# A Helical Minibinder Against a Propionibacteriaceae Thioesterase Family Protein

The starting design was an 85-residue minibinder, modelled against a thioesterase family protein from Propionibacteriaceae.

Target sequence: MAPFRAHNDMVWDGEVVRCATMAHHANLGGGIHGGVLAAMLDAVMGGNVILGLPADKMAVTSSMTVNYLRAGRIGDTLVASAVVRKLGRSLAYADGTVTVEGSDDPVATATGVFAIIRRPTPDPLVRF

Starting binder: PSEGEKAAAKAEMDAVLKEANDHIASVTDENVTKASVKRLDQLSEKAYDFSDANFDKLSEENVERLVKYMRKLRTAYNKLKYLLS

Backbone model:
Amino acid sequence: MAPFRAHNDMVWDGEVVRCATMAHHANLGGGIHGGVLAAMLDAVMGGNVILGLPADKMAVTSSMTVNYLRAGRIGDTLVASAVVRKLGRSLAYADGTVTVEGSDDPVATATGVFAIIRRPTPDPLVRF
Amino acid sequence: PSEGEKAAAKAEMDAVLKEANDHIASVTDENVTKASVKRLDQLSEKAYDFSDANFDKLSEENVERLVKYMRKLRTAYNKLKYLLS
């Protein structure tokens, strides 16, 4: 389990990240905090990159550019999805999109670059 | 890349995918062994090496096919490794 995602009400199903937004996800203006959107995009792009790697590899975010396109409303369920564009030995590239569940209109998009590293000696409690 | 290089890369991709697909099809919950799981790991590494060497020679569609297949390999590996643990 990823503690950051669990703490922030973000659920990964093996393909997408969902967040049923609540009051604590709000920014000062009452909309969805940009940090929530960025965290969802990082998780979904990184997760999709990791799924394409051999078992002894992992990925860490090197850079991410986020475009905030529409305000979301607290109470919406957000869905983040990703497409992996390149999967190389040193770097991977992915695109991400956040929508409101039931809509195709993006709330935010991102591009991300991921550094590919050797997975550290596994903790027996960590599942791949 | 030349048309010849693109065709060669696609042919190699198809061979890599076939080899791994045949192995996945041959392994069941009932016949899985440590050796068959190790081979999934080796096939994942082979696909990853191919991706690193050839991604510039593949169409966007073929990159998507390759990545989708690599996920299938990783998912199969994780499931079968869990069953053996």
């Amino acid at each position: 389990m990823a503690p950051f995602r669990a703490h922030n009400d973000m659920v990964w199903d093996g393909e997408v990240v969902r967040c049923a937004t609540m009051a604590h996800h709000a920014n000062l203006g009452g909309g969805i905090h940009g940090g929530v959107l960025a965290a969802m995009l990082d998780a979904v792009m990184g997760g999709n990159v990791i799924l394409g790697l051999p078992a002894d590899k992992m990925a860490v975010t090197s850079s991410m550019t986020v475009n905030y396109l529409r305000a979301g409303r607290i109470g919406d369920t957000l869905v983040a999805s990703a497409v992996v564009r390149k999967l190389g030995r040193s770097l991977a590239y992915a695109d991400g999109t956040v929508t409101v569940e039931g809509s195709d209109d993006p709330v935010a998009t991102a591009t991300g670059v991921f550094a590919i590293i050797r997975r550290p000696t596994p903790d027996p409690l960590v599942r791949f | 890349p030349s048309e010849g290089e693109k065709a060669a890369a696609k042919a190699e991709m198809d061979a890599v995918l076939k080899e791994a697909n045949d192995h996945i099809a041959s392994v069941t919950d009932e016949n899985v062994t440590k050796a068959s799981v190790k081979r999934l790991d080796q096939l994942s590494e082979k696909a990853y090496d191919f991706s690193d060497a050839n991604f510039d020679k593949l169409s966007e569609e073929n990159v998507e096919r390759l990545v989708k297949y690599m996920r299938k390999l990783r998912t199969a590996y994780n499931k079968l490794k869990y069953l053996l643990s």

The binder's second helix lay across the target's Leu53–Lys57 and Lys86–Arg89 segments. Its third helix reached from target strand residues Val84 and Arg85 to the helix bearing target Asn48 and the loop beyond. All structures and outcomes here came from computational prediction, and none from an assay.

Every mutation was in the binder, and each mutant was built from, and compared with, the best design so far.

## p.Asp49Pro and p.Arg74Phe

Binder Asp49 formed a salt bridge with target Arg89, while binder Arg74 hydrogen-bonded to the backbone of target Ile50 and Leu53. With proline and phenylalanine in their places, predicted affinity was greatly lowered. No reliable pose emerged. Helix distortion or lost polar contacts could have been responsible.

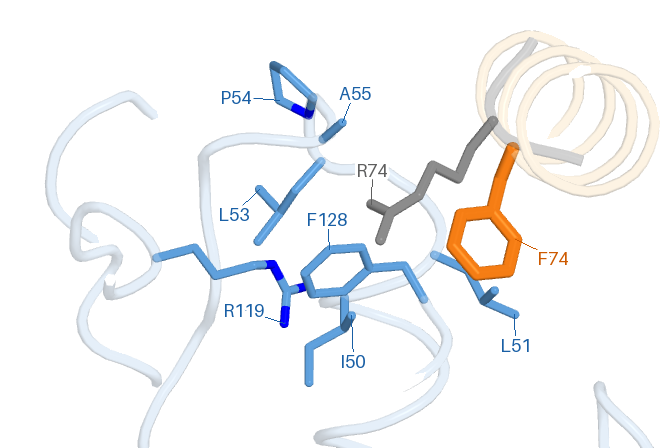
The p.Arg74Phe mutation overlaid on the earlier pose, with the old side chain gray, the new one orange, and target residues including Ile50, Leu53 and Ala55 blue. Throughout, dashed lines are the polar contacts of just the one model drawn; only those that persist from model to model count as bonds in the text.

## p.Ser44Glu

Binder Ser44 only grazed target Pro54. The glutamate mutant was a weaker predicted hit. It could not be placed with confidence, so contacts offered no explanation.

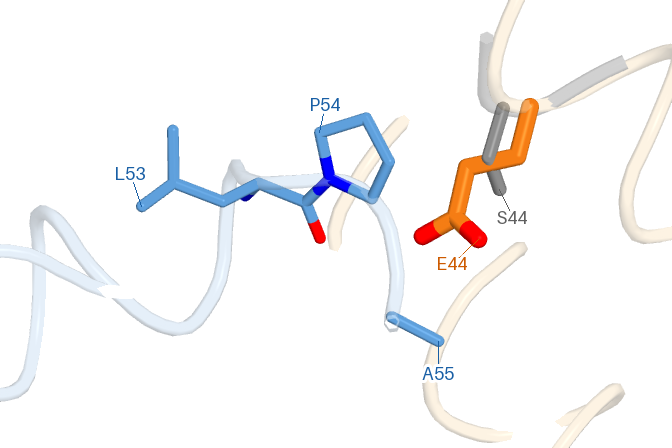
The p.Ser44Glu mutation beside target Leu53, Pro54 and Ala55.

## p.Glu60Asp and p.Tyr82Ala

Binder Glu60 paired with target Arg85, whereas binder Tyr82 had no lasting contact. The double mutant was predicted to bind about as tightly as the starting design, which was kept. Neither new residue engaged the target steadily, suggesting that this salt bridge contributed little.

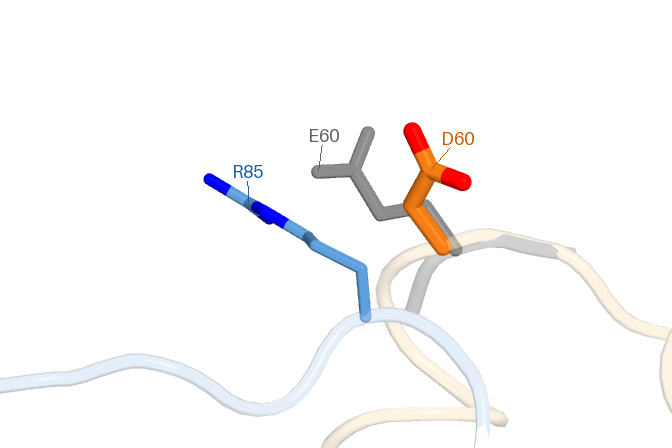
The p.Glu60Asp mutation near target Arg85.

## p.Arg71Lys

Binder Arg71, on the third helix, hydrogen-bonded to target Asn48 and leaned against target Leu51. Lysine here greatly strengthened modelled binding and was carried forward. It kept the same contacts, and binder Glu64 newly met target Val83. The slimmer cationic group may have let the helix settle more closely.

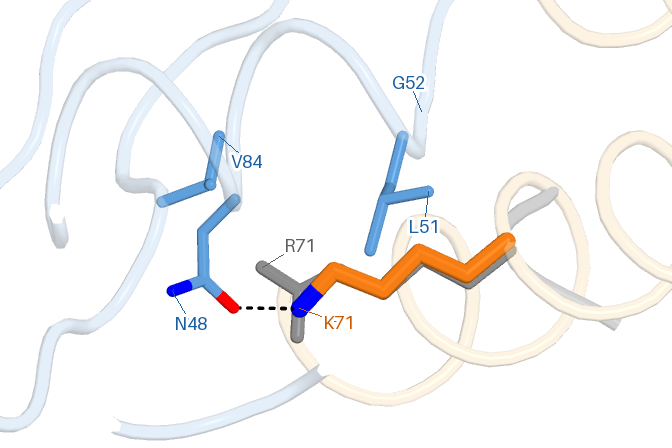
The p.Arg71Lys mutation with target Asn48, Leu51, Gly52 and Val84.

## p.Asp52Met

Binder Asp52, on the second helix, rested against target Gly88 and Arg89 and hydrogen-bonded to the latter's backbone. When methionine was tried, computed binding dropped sharply. Methionine touched both residues but lacked the hydrogen bond, and binder Asp49 lost its salt bridge. Hydrophobic contact apparently could not replace a carboxylate at this loop.

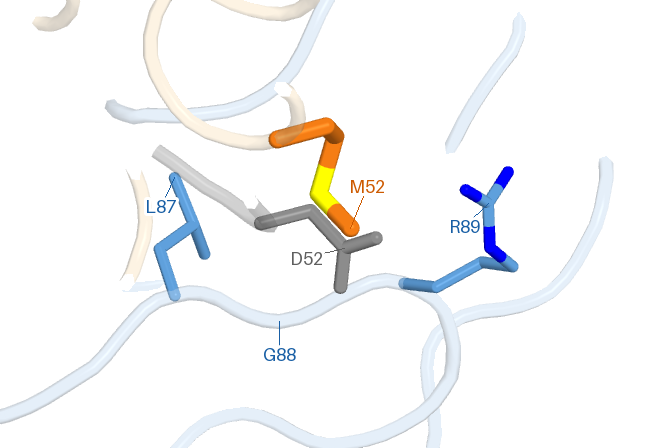
The p.Asp52Met mutation beside target Leu87, Gly88 and Arg89.

## p.Tyr48Arg and p.Ser51Thr

Binder Tyr48 lay among target Leu53, Pro54, Lys57 and Gly88, and binder Ser51 hydrogen-bonded to the backbone of target Leu87. The double mutant's predicted affinity was much diminished, and its placement was uncertain. A charge in partly nonpolar surroundings or crowding by threonine's methyl group might have contributed.

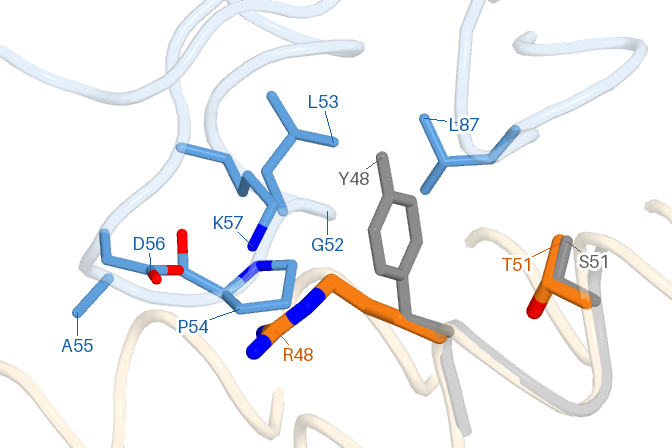
The p.Tyr48Arg and p.Ser51Thr mutations overlaid on the earlier pose, near target Leu53, Pro54, Lys57 and Leu87.

## p.Tyr77Met

Binder Tyr77, on the third helix, covered target Ala55. With methionine, expected affinity was markedly lowered. The new side chain found no steady partner, and binder Met70, Lys71 and Arg74 each lost some contact. The aromatic ring may have braced this stretch of helix against the target.

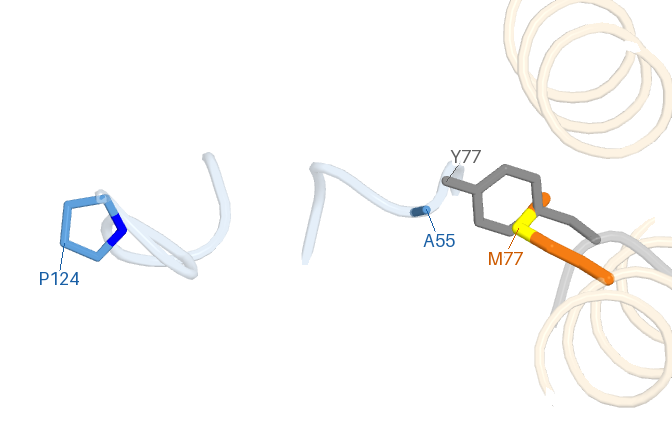
The p.Tyr77Met mutation with target Ala55 and Pro124.

## p.Phe55Glu and p.Lys71Asn

Binder Phe55 lay along target Lys86, and binder Lys71 engaged target Asn48 and Leu51. The mutant carrying both replacements was a far weaker predicted hit. It had no dependable pose, and the pairing alone could not apportion the loss.

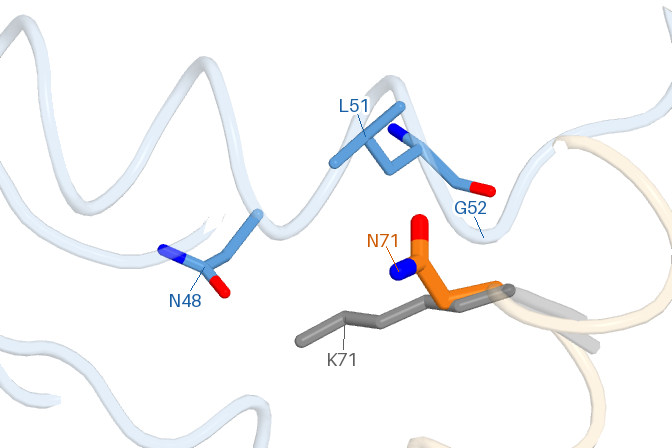
The p.Lys71Asn mutation overlaid on the earlier pose, with target Asn48, Leu51 and Gly52.

## p.Lys71Asn

Here asparagine alone replaced binder Lys71, the partner of target Asn48 and Leu51. The result was a far looser binder in the prediction, again without a reliable pose. This mutation therefore sufficed for a large loss, probably because asparagine lacked lysine's reach and charge.

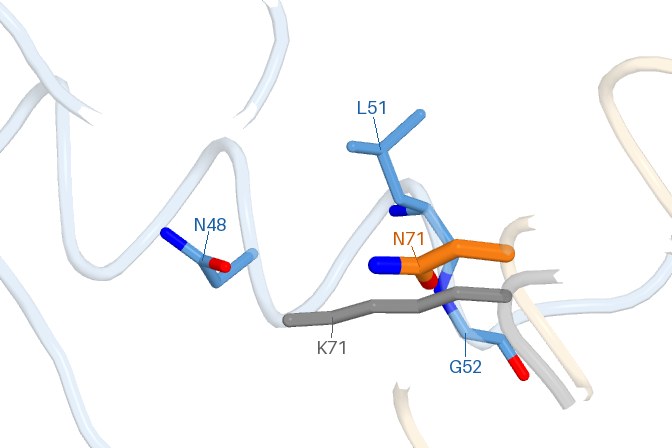
The p.Lys71Asn mutation beside target Asn48, Leu51 and Gly52.

## p.Ser51Ala and p.Phe55Asp

On the second helix, binder Ser51 bonded to the backbone of target Leu87, and binder Phe55 touched target Lys86. Together, the mutations severely weakened modelled binding. Alanine merely brushed target Leu87, while aspartate formed a salt bridge with target Lys86. The new ion pair seemingly could not offset the missing hydroxyl, the missing ring, or both.

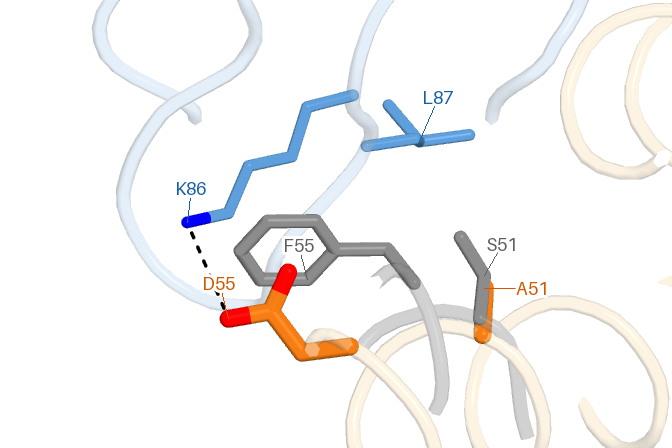
The p.Ser51Ala and p.Phe55Asp mutations with target Lys86 and Leu87.

## p.Ser51Arg and p.Tyr77Arg

Binder Ser51 met the target backbone at Leu87, and binder Tyr77 met target Ala55. With arginine at both positions, computed binding fell steeply. No trustworthy pose resulted. Arginine may have been too bulky for the serine site, although losing the tyrosine could also have accounted for the fall.

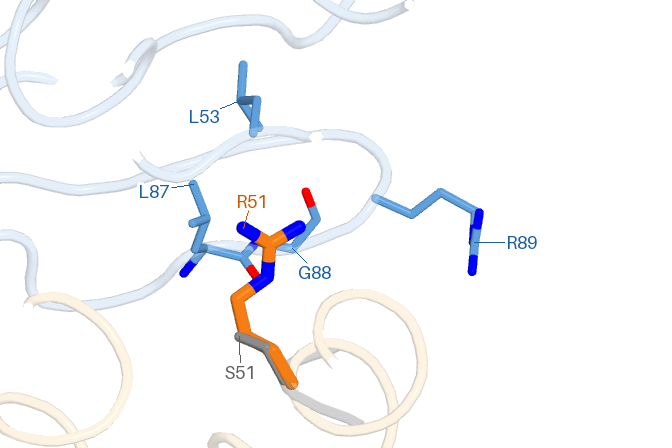
The p.Ser51Arg mutation overlaid on the earlier pose, near target Leu53, Leu87, Gly88 and Arg89.

## p.Asp52Ser

Serine replaced binder Asp52, which had bonded to the backbone of target Arg89. Predicted affinity was greatly diminished. Serine still touched that arginine but made no hydrogen bond, and the salt bridge from binder Asp49 disappeared, as it had with methionine. Both results suggested that aspartate held this target loop in register.

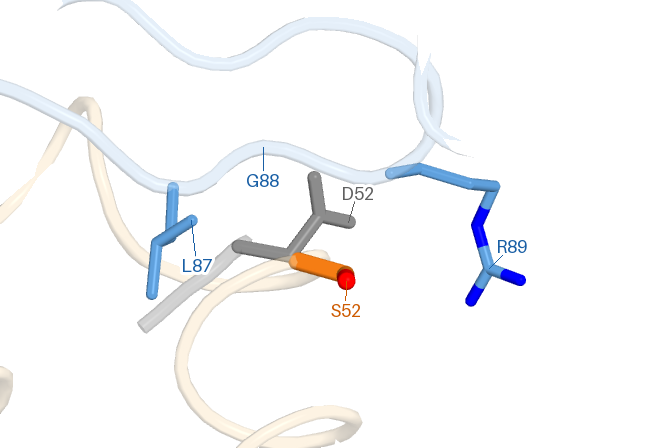
The p.Asp52Ser mutation beside target Leu87, Gly88 and Arg89.

## p.Asp41Pro

Binder Asp41, on the second helix, made only glancing contact with target Ala55. With proline, expected affinity was lowered. Proline had no steady partner; binder Phe55 gained contacts while binder Met70, Lys71 and Arg74 lost some. A backbone disturbance may have tilted the binder.

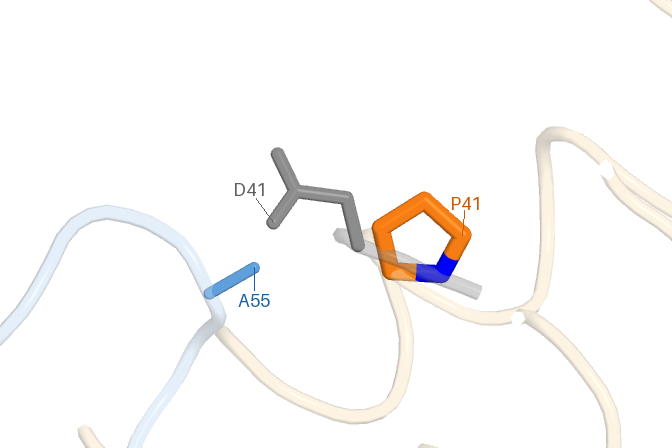
The p.Asp41Pro mutation near target Ala55.

## p.Glu64Leu and p.Lys71Met

Binder Glu64 touched target Val83 and paired with target Arg85, while binder Lys71 hydrogen-bonded to target Asn48. The two hydrophobic replacements greatly weakened modelled binding and left the pose unresolved. Neither could reproduce those polar interactions, a plausible cause, though their effects were not separated.

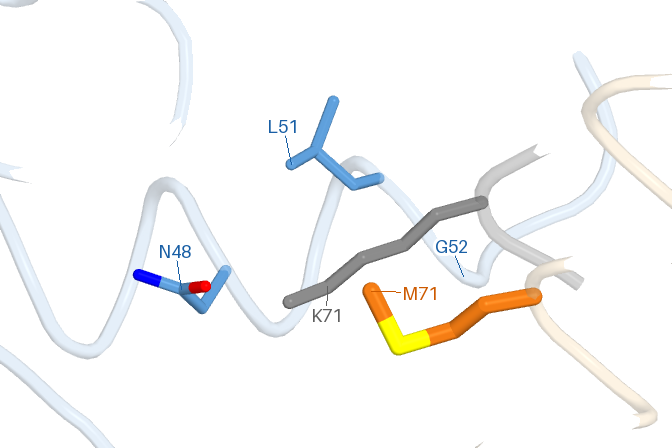
The p.Lys71Met mutation with target Asn48, Leu51 and Gly52.

## p.Glu64Gln and p.Lys81Ala

Binder Glu64 faced target Val83 and Arg85, whereas binder Lys81, further along the third helix, had no persistent contact. When glutamine and alanine were tried, computed binding rose, and both were carried forward. Glutamine hydrogen-bonded to the backbone of target Val84, while alanine found no steady partner. An amide can donate a hydrogen bond to a strand backbone, which may explain the gain, but neither mutation was tested alone.

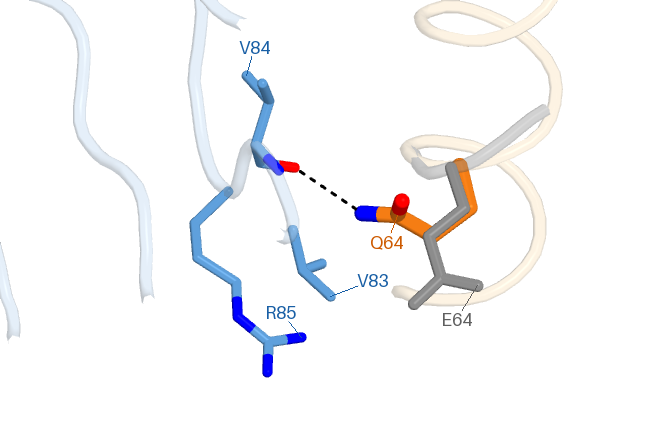
The p.Glu64Gln mutation beside target Val83, Val84 and Arg85.

## p.Tyr48Leu

Binder Tyr48 now touched target Leu53, Pro54, Lys57, Gly88 and Arg89, with a hydrogen bond to the glycine's backbone. With leucine, predicted affinity improved, and the mutation was kept. Leucine gave up that bond and the contact with target Lys57 but reached target Leu87. Compact nonpolar packing apparently mattered more here than the hydroxyl.

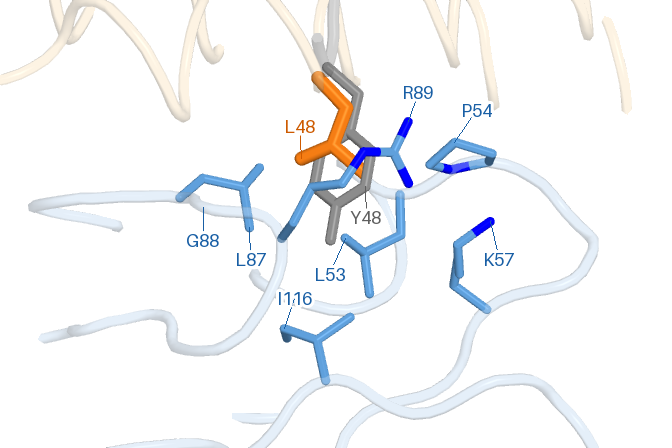
The p.Tyr48Leu mutation among target Leu53, Pro54, Leu87, Gly88 and Arg89.

## p.Gln42Glu and p.Asn78Asp

Binder Gln42 had no lasting contact, and binder Asn78 only skimmed target Leu51. With both made acidic, predicted affinity was roughly retained, and the best design so far stayed unchanged. Neither new residue engaged the target steadily, which probably explained the tolerance.

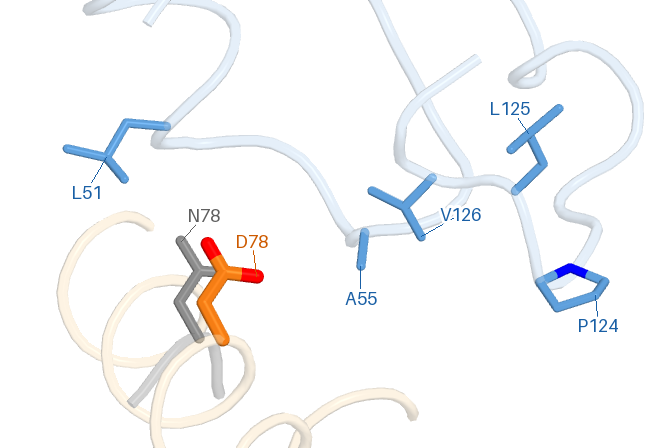
The p.Asn78Asp mutation near target Leu51, Ala55, Pro124 and Leu125.

## The final design

The best design overall carried p.Tyr48Leu, p.Glu64Gln, p.Arg71Lys and p.Lys81Ala. It had a confidently modelled interface and was predicted to bind far better than the start.

Final binder: PSEGEKAAAKAEMDAVLKEANDHIASVTDENVTKASVKRLDQLSEKALDFSDANFDKLSEENVQRLVKYMKKLRTAYNKLAYLLS

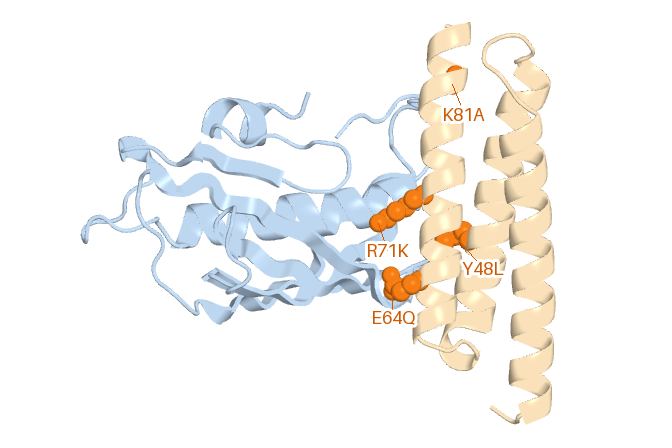
The final complex, with the target pale blue, the binder pale orange, and side chains that differ from the start as orange spheres.

## What the predictions favored

On the binder's second helix, the predictions favored leucine at position 48, between target Leu53 and Leu87. They also favored short polar side chains that bonded to the target backbone: binder Asp52 and, less certainly, Ser51. Binder Asp49 and Phe55 met target Arg89 and Lys86 respectively, but like Ser51 they were changed only in double mutants.

On the third helix, the preferences were lysine at position 71, reaching target Asn48, and an aromatic ring at 77, over target Ala55. Glutamine at 64, bonded to the backbone of target Val84, was favored together with alanine at 81. Binder Arg74 supplied further backbone hydrogen bonds, though its contribution was never isolated.

The predictions disfavored proline in the second helix, glutamate at 44, methionine or serine at 52, asparagine at 71 and methionine at 77. The paired mutations at 60 and 82, and at 42 and 78, made little difference. Salt bridges alone were a poor guide: the favored designs combined close nonpolar packing with hydrogen bonds to the target's backbone.